The target is a bacterial DNA breaking-rejoining protein, possibly a single domain of it.

Target sequence: MTRLFLSLVAALLAANTVLADDIRTERVRFHKGASSATVEGRIRGYESVDYLLGAREGQLMNVSMATDNRSNYFNVIAPGKTNEAMFIGSISGNQFEGTLPASGDYKIRVYLMRNAARRDEAAKYRLEMIVN

Starting nanobody, numbered sequentially along the chain: QVQLVETGGGSVQAGDSLTLSCAASERIDSFAALGWYRQVPGKEREPVAALYVSSGFTNYADSVEGRFTISRDNAKNTMYLRMSSLKPEDTAVYYCAAAYRPWSPGSEDYWGQGTQVTVSS

This is the structural model for those sequences.
Amino acid sequence: MTRLFLSLVAALLAANTVLADDIRTERVRFHKGASSATVEGRIRGYESVDYLLGAREGQLMNVSMATDNRSNYFNVIAPGKTNEAMFIGSISGNQFEGTLPASGDYKIRVYLMRNAARRDEAAKYRLEMIVN
Amino acid sequence: QVQLVETGGGSVQAGDSLTLSCAASERIDSFAALGWYRQVPGKEREPVAALYVSSGFTNYADSVEGRFTISRDNAKNTMYLRMSSLKPEDTAVYYCAAAYRPWSPGSEDYWGQGTQVTVSS
């Protein structure tokens, strides 16, 4: 397990920048030789989770999510971007397919839309991720 | 708060074309993404088309690809959905949507009130 002082500093900086958002980070790991992974999770209110997925430029990524809350979506954020998303689930739906523009760690950010978050709603979800 | 207002809905025959407009109360080029959803009574809203403002990337639902085109006119502060080769299955209430700043959890989306499109055989 690599805990980094930089990780704590990054979390602190994120907390100081724009919003008091509660973002967890979890690394996605494929079985060796596998090209897909599935995670199950839950969030409530303004909580969100960034799933880190290492990938290379030119690979095809597929991400889909099943959820029990219709306000639960995900965004895809390319390596090196902090807040600019290449895919916005609340506009495009809970299915993403795209050829990747860069190599590095992609963030798949799972969240609840603002009105549902304000009402302290919860979501249980299943996220499928494929990189070929 | 951003307000979005759809116009251009109506009744047409199969094979016809129709263009929906969505006027925004703020500059359309300040959004990160623009989109159209539709809803048939008794079903969930489904995405129809999306346009990502910085990249110009567009995507479409499989059922409308090749027939519908999302676009915008920054000068008129308006986005559009041009629908051609309409089918009875396209009958729905159409909603425009915009994401202003998708960089934080709980991103704000703005939605219109909807406009009815009815396609007769």

Every structure and outcome here comes from computation, not measurement.

## Trial 1

Q: The nanobody's Tyr52 packs against target Met86, Phe87 and Ile88, and hydrogen-bonds to Ser92 and the Ile88 backbone. Ala99 meets target Ile91, Pro105 meets Ile23 and Ser48, and Ser107 makes only glancing contact. Does Y52R/A99P/P105R/S107D outperform the starting design, our incumbent?

A: No, it is predicted to underperform, with no reliable pose. Arginine may suit Tyr52's largely nonpolar surroundings poorly.

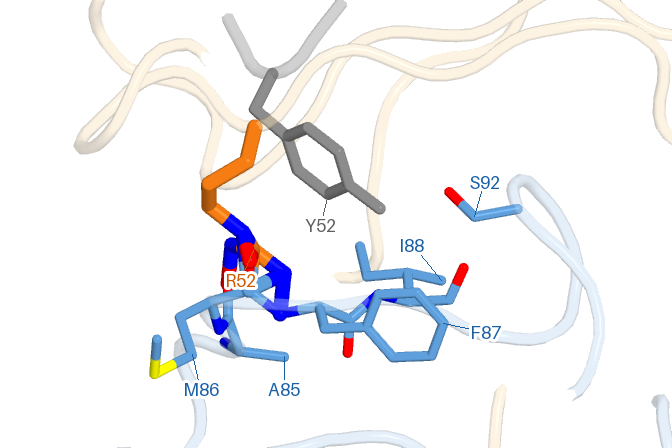
Y52R near target Met86, Phe87, Ile88 and Ser92, with the old side chain gray, the new orange and target residues blue. Dashes in these pictures mark polar contacts in a single prediction; the text follows the consensus of the predictions, so the two can differ.

## Trial 2

Q: In CDR3, Tyr100 has no steady partner, Trp103 engages target Asn83 and Arg109, and Asp109 contacts target Ser90 and Met113. Does Y100S/W103P/D109T disrupt association?

A: No, predicted association is greatly promoted, and this becomes the incumbent. Thr109 both hydrogen-bonds to and packs against target Ser90. Ser100 and Pro103 make no steady contact, and framework Tyr37 loses its bond to the target's Ile91 backbone. These contacts hardly explain the gain.

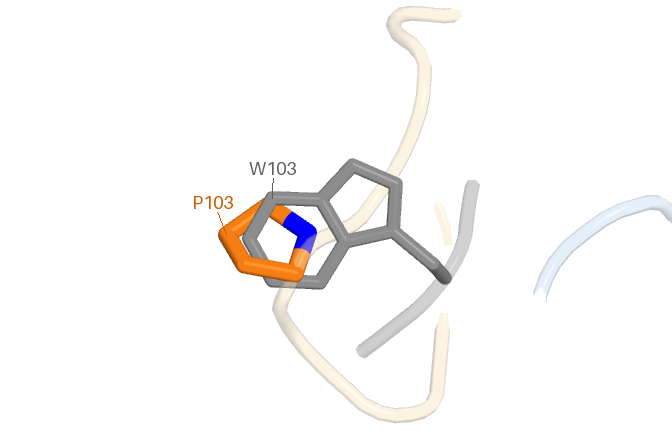
W103P, with the old binder overlaid on the new pose.

## Trial 3

Q: Ala32 and Gly35 in CDR1 brush target Ile88 and Ile91 respectively, while Phe57 has no steady partner. Would A32V/G35S/F57S outcompete the incumbent?

A: No, it is predicted to lose heavily, and its placement is uncertain. Larger CDR1 side chains may crowd the isoleucines.

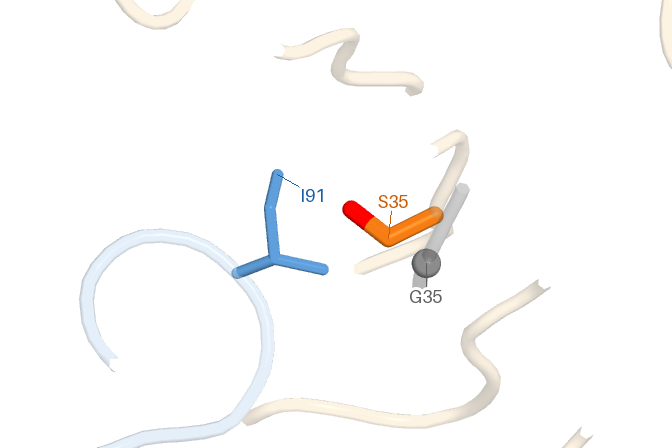
G35S beside target Ile91.

## Trial 4

Q: Pro102 grazes target Asn83, and Ser107 grazes Asn75, Ile88 and Tyr111. True or false: P102D/S107Y and the incumbent bind about equally?

A: False; the variant is predicted to bind better and takes over. Tyr107 packs against target Tyr111, while Asp102 finds no steady partner. The ring plausibly fills space that serine left empty, though neither edit is tested alone.

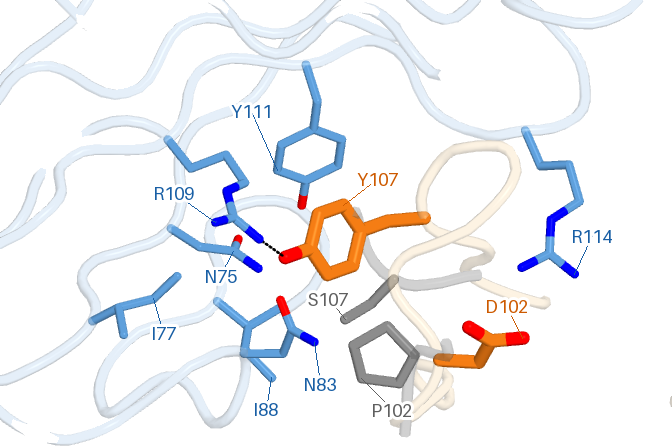
S107Y/P102D near target Asn83, Ile88 and Tyr111.

## Trial 5

Q: Ala50 skims target Ile91 and Ser92. Pro105 now rests on target Tyr46, its backbone bonded to Arg114, with which Glu108 forms a salt bridge. Does A50V/P105W/E108Y outperform the incumbent?

A: No, it falls far short in prediction, without a dependable pose. Tyrosine cannot replace glutamate's charge, which may contribute.

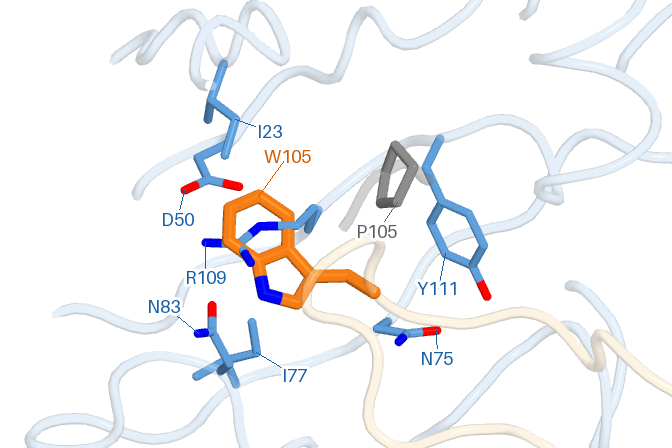
P105W overlaid on the earlier pose, near target Ile23, Arg109 and Tyr111.

## Trial 6

Q: Leu34 and Ala98 lightly touch target Ile91, Asp102 has no steady partner, and Pro105 contacts target Tyr46 and Arg114. Does L34P/A98H/D102S/P105V disrupt association?

A: Yes, predicted association is severely disrupted, leaving no trustworthy pose. Positions 34 and 98 typically support the nanobody's core, which proline and histidine could distort.

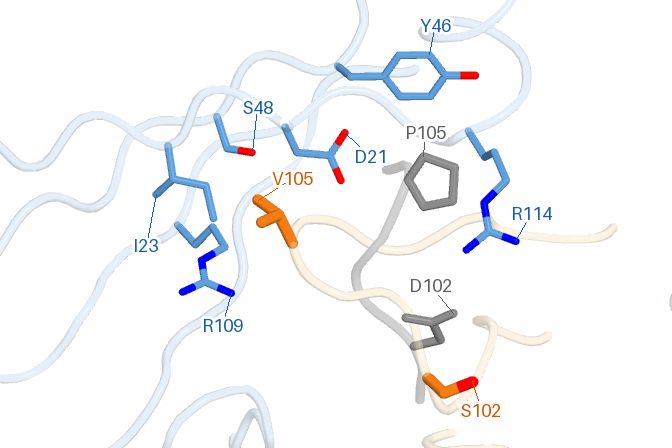
P105V/D102S overlaid on the earlier pose, near target Tyr46 and Arg114.

## Trial 7

Q: Tyr52 retains its original contacts, and Ala99 lies against target Ile88 and Ile91. Pro103 grazes target Asn83 and Arg109; Tyr110 has no steady partner. Would Y52F/A99E/P103S/Y110V outcompete the incumbent?

A: No, it is expected to lose by far, with no settled pose. Phenylalanine lacks the hydrogen-bonding hydroxyl, and glutamate brings charge to the isoleucines; either could hurt.

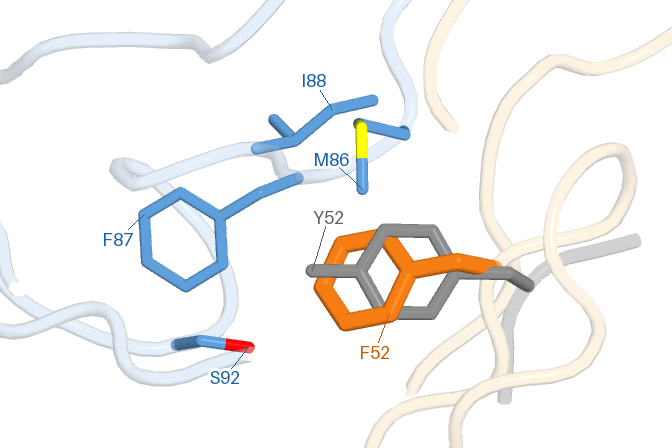
Y52F near target Met86, Phe87, Ile88 and Ser92.

## Trial 8

Q: Gly35 borders target Ile91, Tyr52 covers Met86 to Ile88, and Ser100 and Tyr110 lack steady partners. True or false: G35H/Y52D/S100A/Y110F and the incumbent bind about equally?

A: False; predicted binding is much worse and the pose unreliable. Aspartate probably cannot reproduce the ring's packing, and histidine may not fit where glycine did.

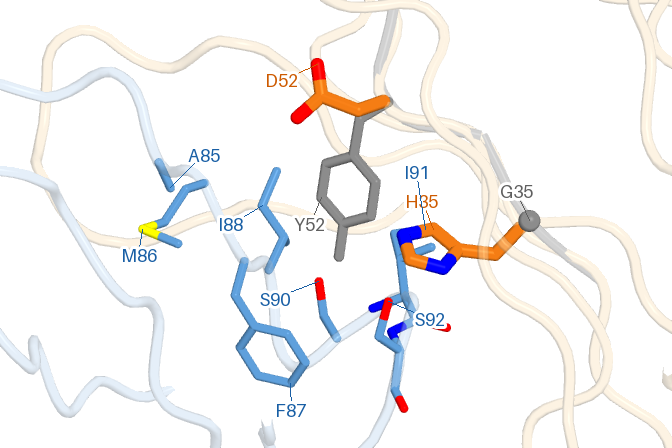
Y52D/G35H overlaid on the earlier pose, near target Phe87, Ile88 and Ile91.

## Trial 9

Q: Asn59 brushes target Ser92, and Tyr107 leans on target Tyr111. Does N59S/Y107I outperform the incumbent?

A: No, predicted performance is on par, so the incumbent stays. Ser59 still brushes target Ser92, Ile107 packs against Ile88 and Tyr111, and Glu108 gains a salt bridge to target Arg118. Position 107 apparently accepts nonpolar bulk without a ring.

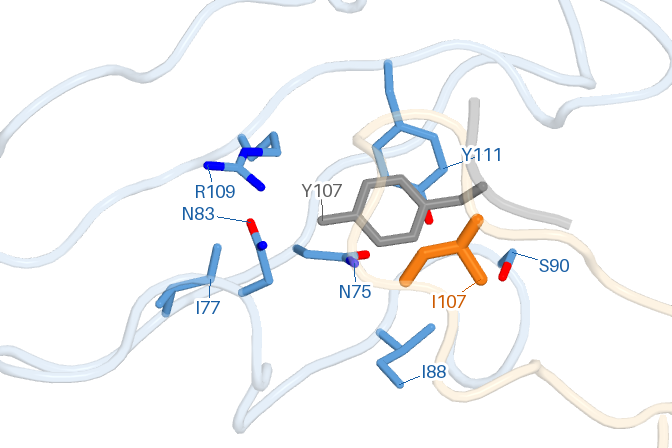
Y107I near target Ile88 and Tyr111.

## Trial 10

Q: Ala32 grazes target Ile88, Tyr52 bonds to its backbone and to Ser92, and Ala99 meets Ile88 and Ile91. Does A32G/Y52F/A99V disrupt association?

A: Yes, severely in the prediction, which yields no dependable pose. Even modest changes, a lost hydroxyl among them, may be too much at this close fit.

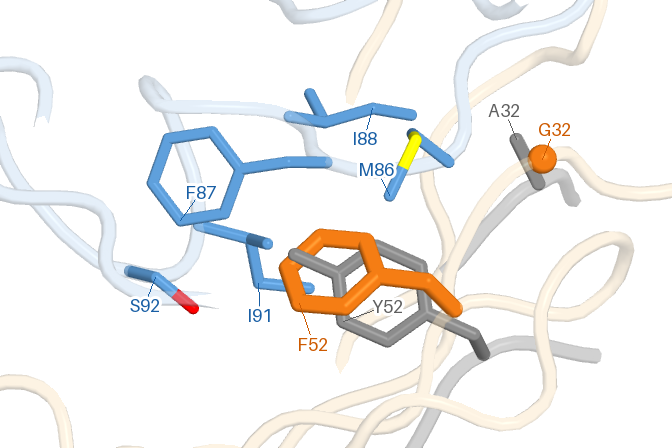
Y52F/A32G near target Ile88, Ile91 and Ser92.

## Trial 11

Q: Gly35 and Ala99 flank target Ile91, Asp102 lacks a steady partner, and Glu108 pairs with target Arg114. Would G35R/A99F/D102W/E108Q outcompete the incumbent?

A: No, it is predicted to lose badly, with uncertain placement. Crowding around target Ile91 and removal of the salt bridge are both plausible causes.

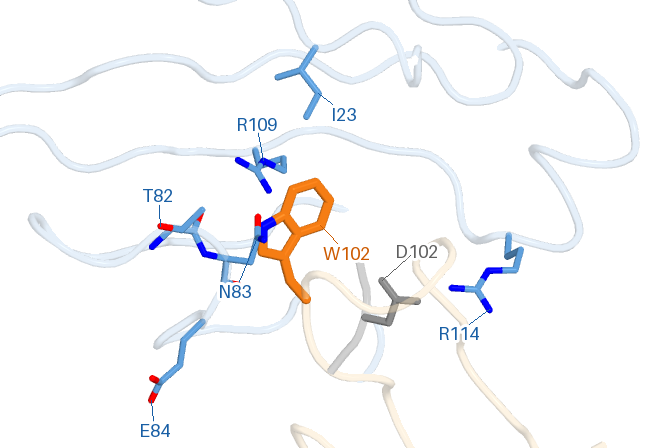
D102W overlaid on the earlier pose, near target Asn83, Glu84 and Arg109.

## Trial 12

Q: Gly35 skims target Ile91, and Ser104 skims Asp21 and Arg114. Tyr107 meets target Tyr111, and Thr109 bonds to target Ser90. True or false: G35Y/S104R/Y107I/T109A and the incumbent bind about equally?

A: False; it is predicted to bind far worse, without a clear pose. Since Y107I is tolerated in trial 9, suspicion falls on bulk at 35, arginine near target Arg114, or threonine's lost hydroxyl.

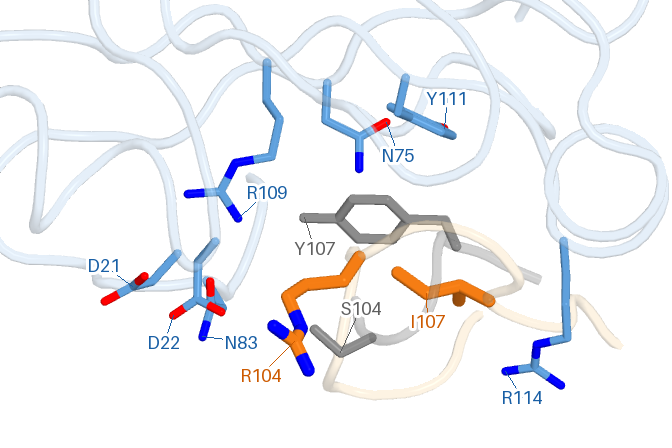
Y107I/S104R near target Asp21, Tyr111 and Arg114.

## Trial 13

Q: Ala50, Tyr52 and Ala99 face the target's Met86 to Ser92 stretch, while Glu108 holds target Arg114. Does A50W/Y52W/A99Y/E108L outperform the incumbent?

A: No, it is predicted to underperform greatly and cannot be placed reliably. The larger rings probably overfill the site, and leucine cannot form a salt bridge.

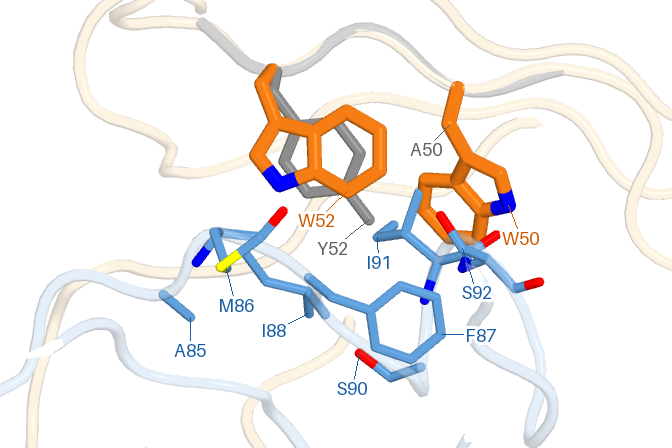
Y52W/A50W overlaid on the earlier pose, near target Ile88, Ile91 and Ser92.

## Trial 14

Q: Neither Asp29 in CDR1 nor Phe57 in CDR2 touches the target steadily. Does D29S/F57R disrupt association?

A: Yes, predicted association weakens. Ser29 stays unengaged and Arg57 hydrogen-bonds to the target's Met86 backbone, but Glu108 loses its salt bridge to target Arg114. That loss may outweigh the new bond.

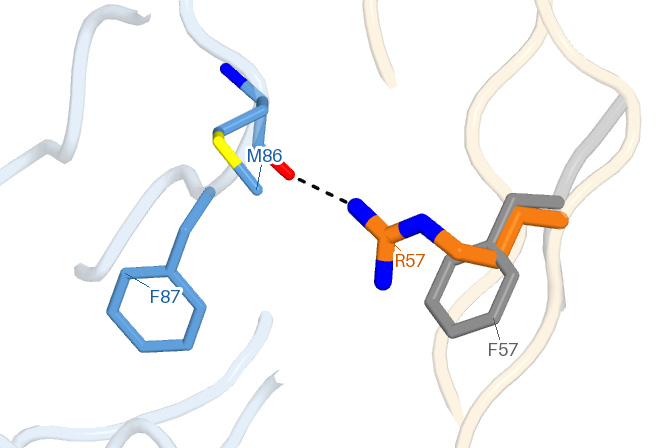
F57R near target Met86 and Phe87.

## Trial 15

Q: Ala33 packs against target Ile91, and Ser100 has no steady partner. Ser104 grazes target Asp21 and Arg114, while Pro105 contacts Tyr46 and Arg114. Would A33D/S100R/S104Y/P105T outcompete the incumbent?

A: No, a heavy loss is predicted, with no credible pose. Burying aspartate against target Ile91 is one likely cost.

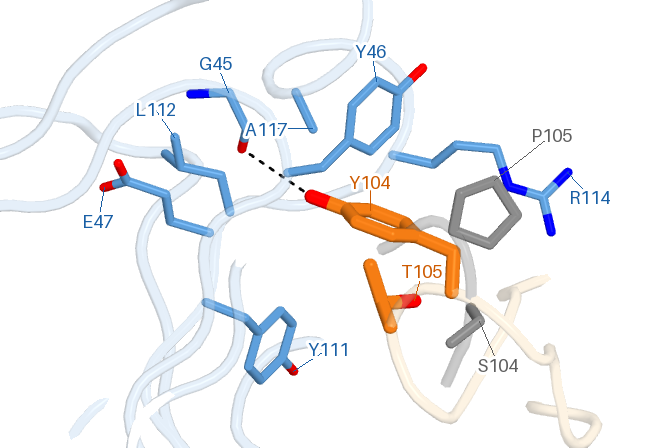
S104Y/P105T near target Tyr46 and Arg114.

## Trial 16

Q: Ser54 brushes target Glu84, and Phe57 lacks a steady partner. Pro103 grazes target Asn83 and Arg109; Pro105 contacts Tyr46 and Arg114. True or false: S54N/F57R/P103Y/P105H and the incumbent bind about equally?

A: False; it is predicted to bind better and becomes the incumbent. Asn54 hydrogen-bonds to target Glu84, Arg57 to the Met86 backbone, and Tyr103 packs against Asn83. His105 keeps the backbone bond to target Arg114. Unlike in trial 14, Arg57 arrives with other new contacts and Glu108's salt bridge intact, which may explain the difference.

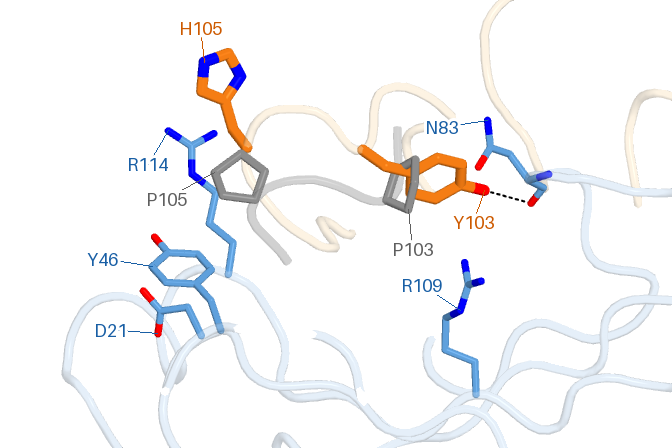
P105H/P103Y near target Tyr46, Asn83 and Arg114.

## Trial 17

Q: Tyr52 keeps its packing and hydrogen bonds, and Arg57 bonds to target Met86. Tyr107 packs against target Tyr111 and hydrogen-bonds to Arg109 and, backbone to backbone, Arg114. Does Y52V/R57F/Y107M outperform the incumbent?

A: No, it is predicted to underperform by far. Val52 retains only packing against target Met86, and Phe57 swaps its bond for packing against Phe96. Met107 meets target Ile88 and Tyr111 and keeps the backbone bond, but loses Arg109. Earlier incumbents manage with Phe57, so losing Tyr52 looks the likeliest cause.

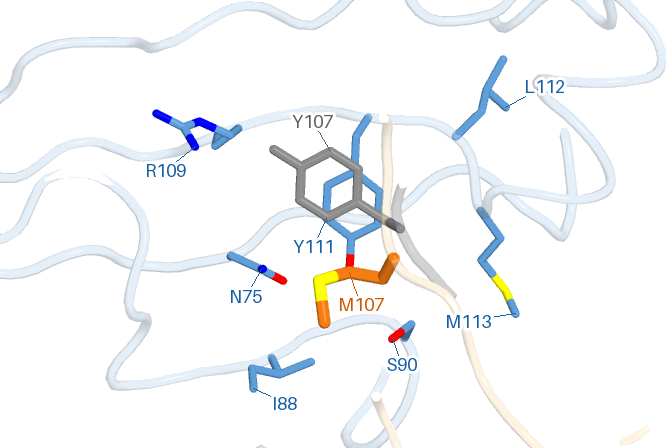
Y107M near target Ile88, Arg109 and Tyr111.

## What the target wants

The best design comes from trial 16. It carries S54N/F57R/Y100S/P102D/W103Y/P105H/S107Y/D109T and is predicted to bind far better than the start, with a confidently modelled interface.

Final sequence: QVQLVETGGGSVQAGDSLTLSCAASERIDSFAALGWYRQVPGKEREPVAALYVNSGRTNYADSVEGRFTISRDNAKNTMYLRMSSLKPEDTAVYYCAAASRDYSHGYETYWGQGTQVTVSS

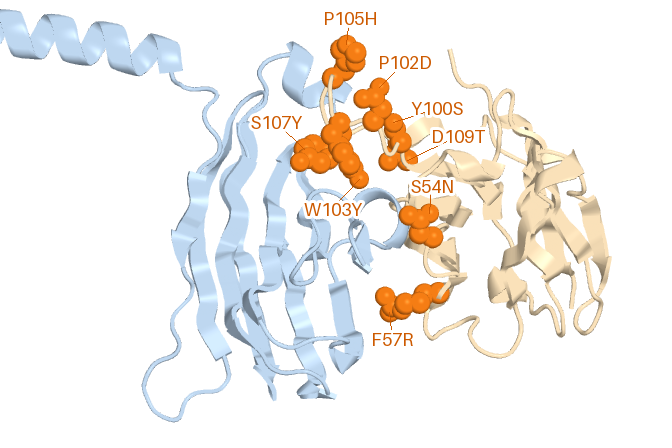
The final complex, with the target pale blue, the binder pale orange and changed side chains as orange spheres.

The predictions favor a close fit around target Met86 to Ser92. Keep the nanobody's Tyr52, whose ring packs while its hydroxyl can hydrogen-bond, and keep Ala33, Gly35, Ala50 and Ala99 small. Framework Tyr37 and Pro47 complete this patch, while Glu44 pairs with target Arg70.

In CDR3, they favor a large, mostly nonpolar residue at 107 against target Tyr111, glutamate at 108 for target Arg114, and threonine at 109 for target Ser90. At the rim, Asn54, Arg57 and Tyr103 add contacts to target Glu84, Met86 and Asn83, though their benefit appears only in a combined edit.

Avoid replacing Tyr52, adding bulk or charge around target Ile88 and Ile91, or neutralizing Glu108. Every variant that does so is predicted to bind worse, although each carries other edits too.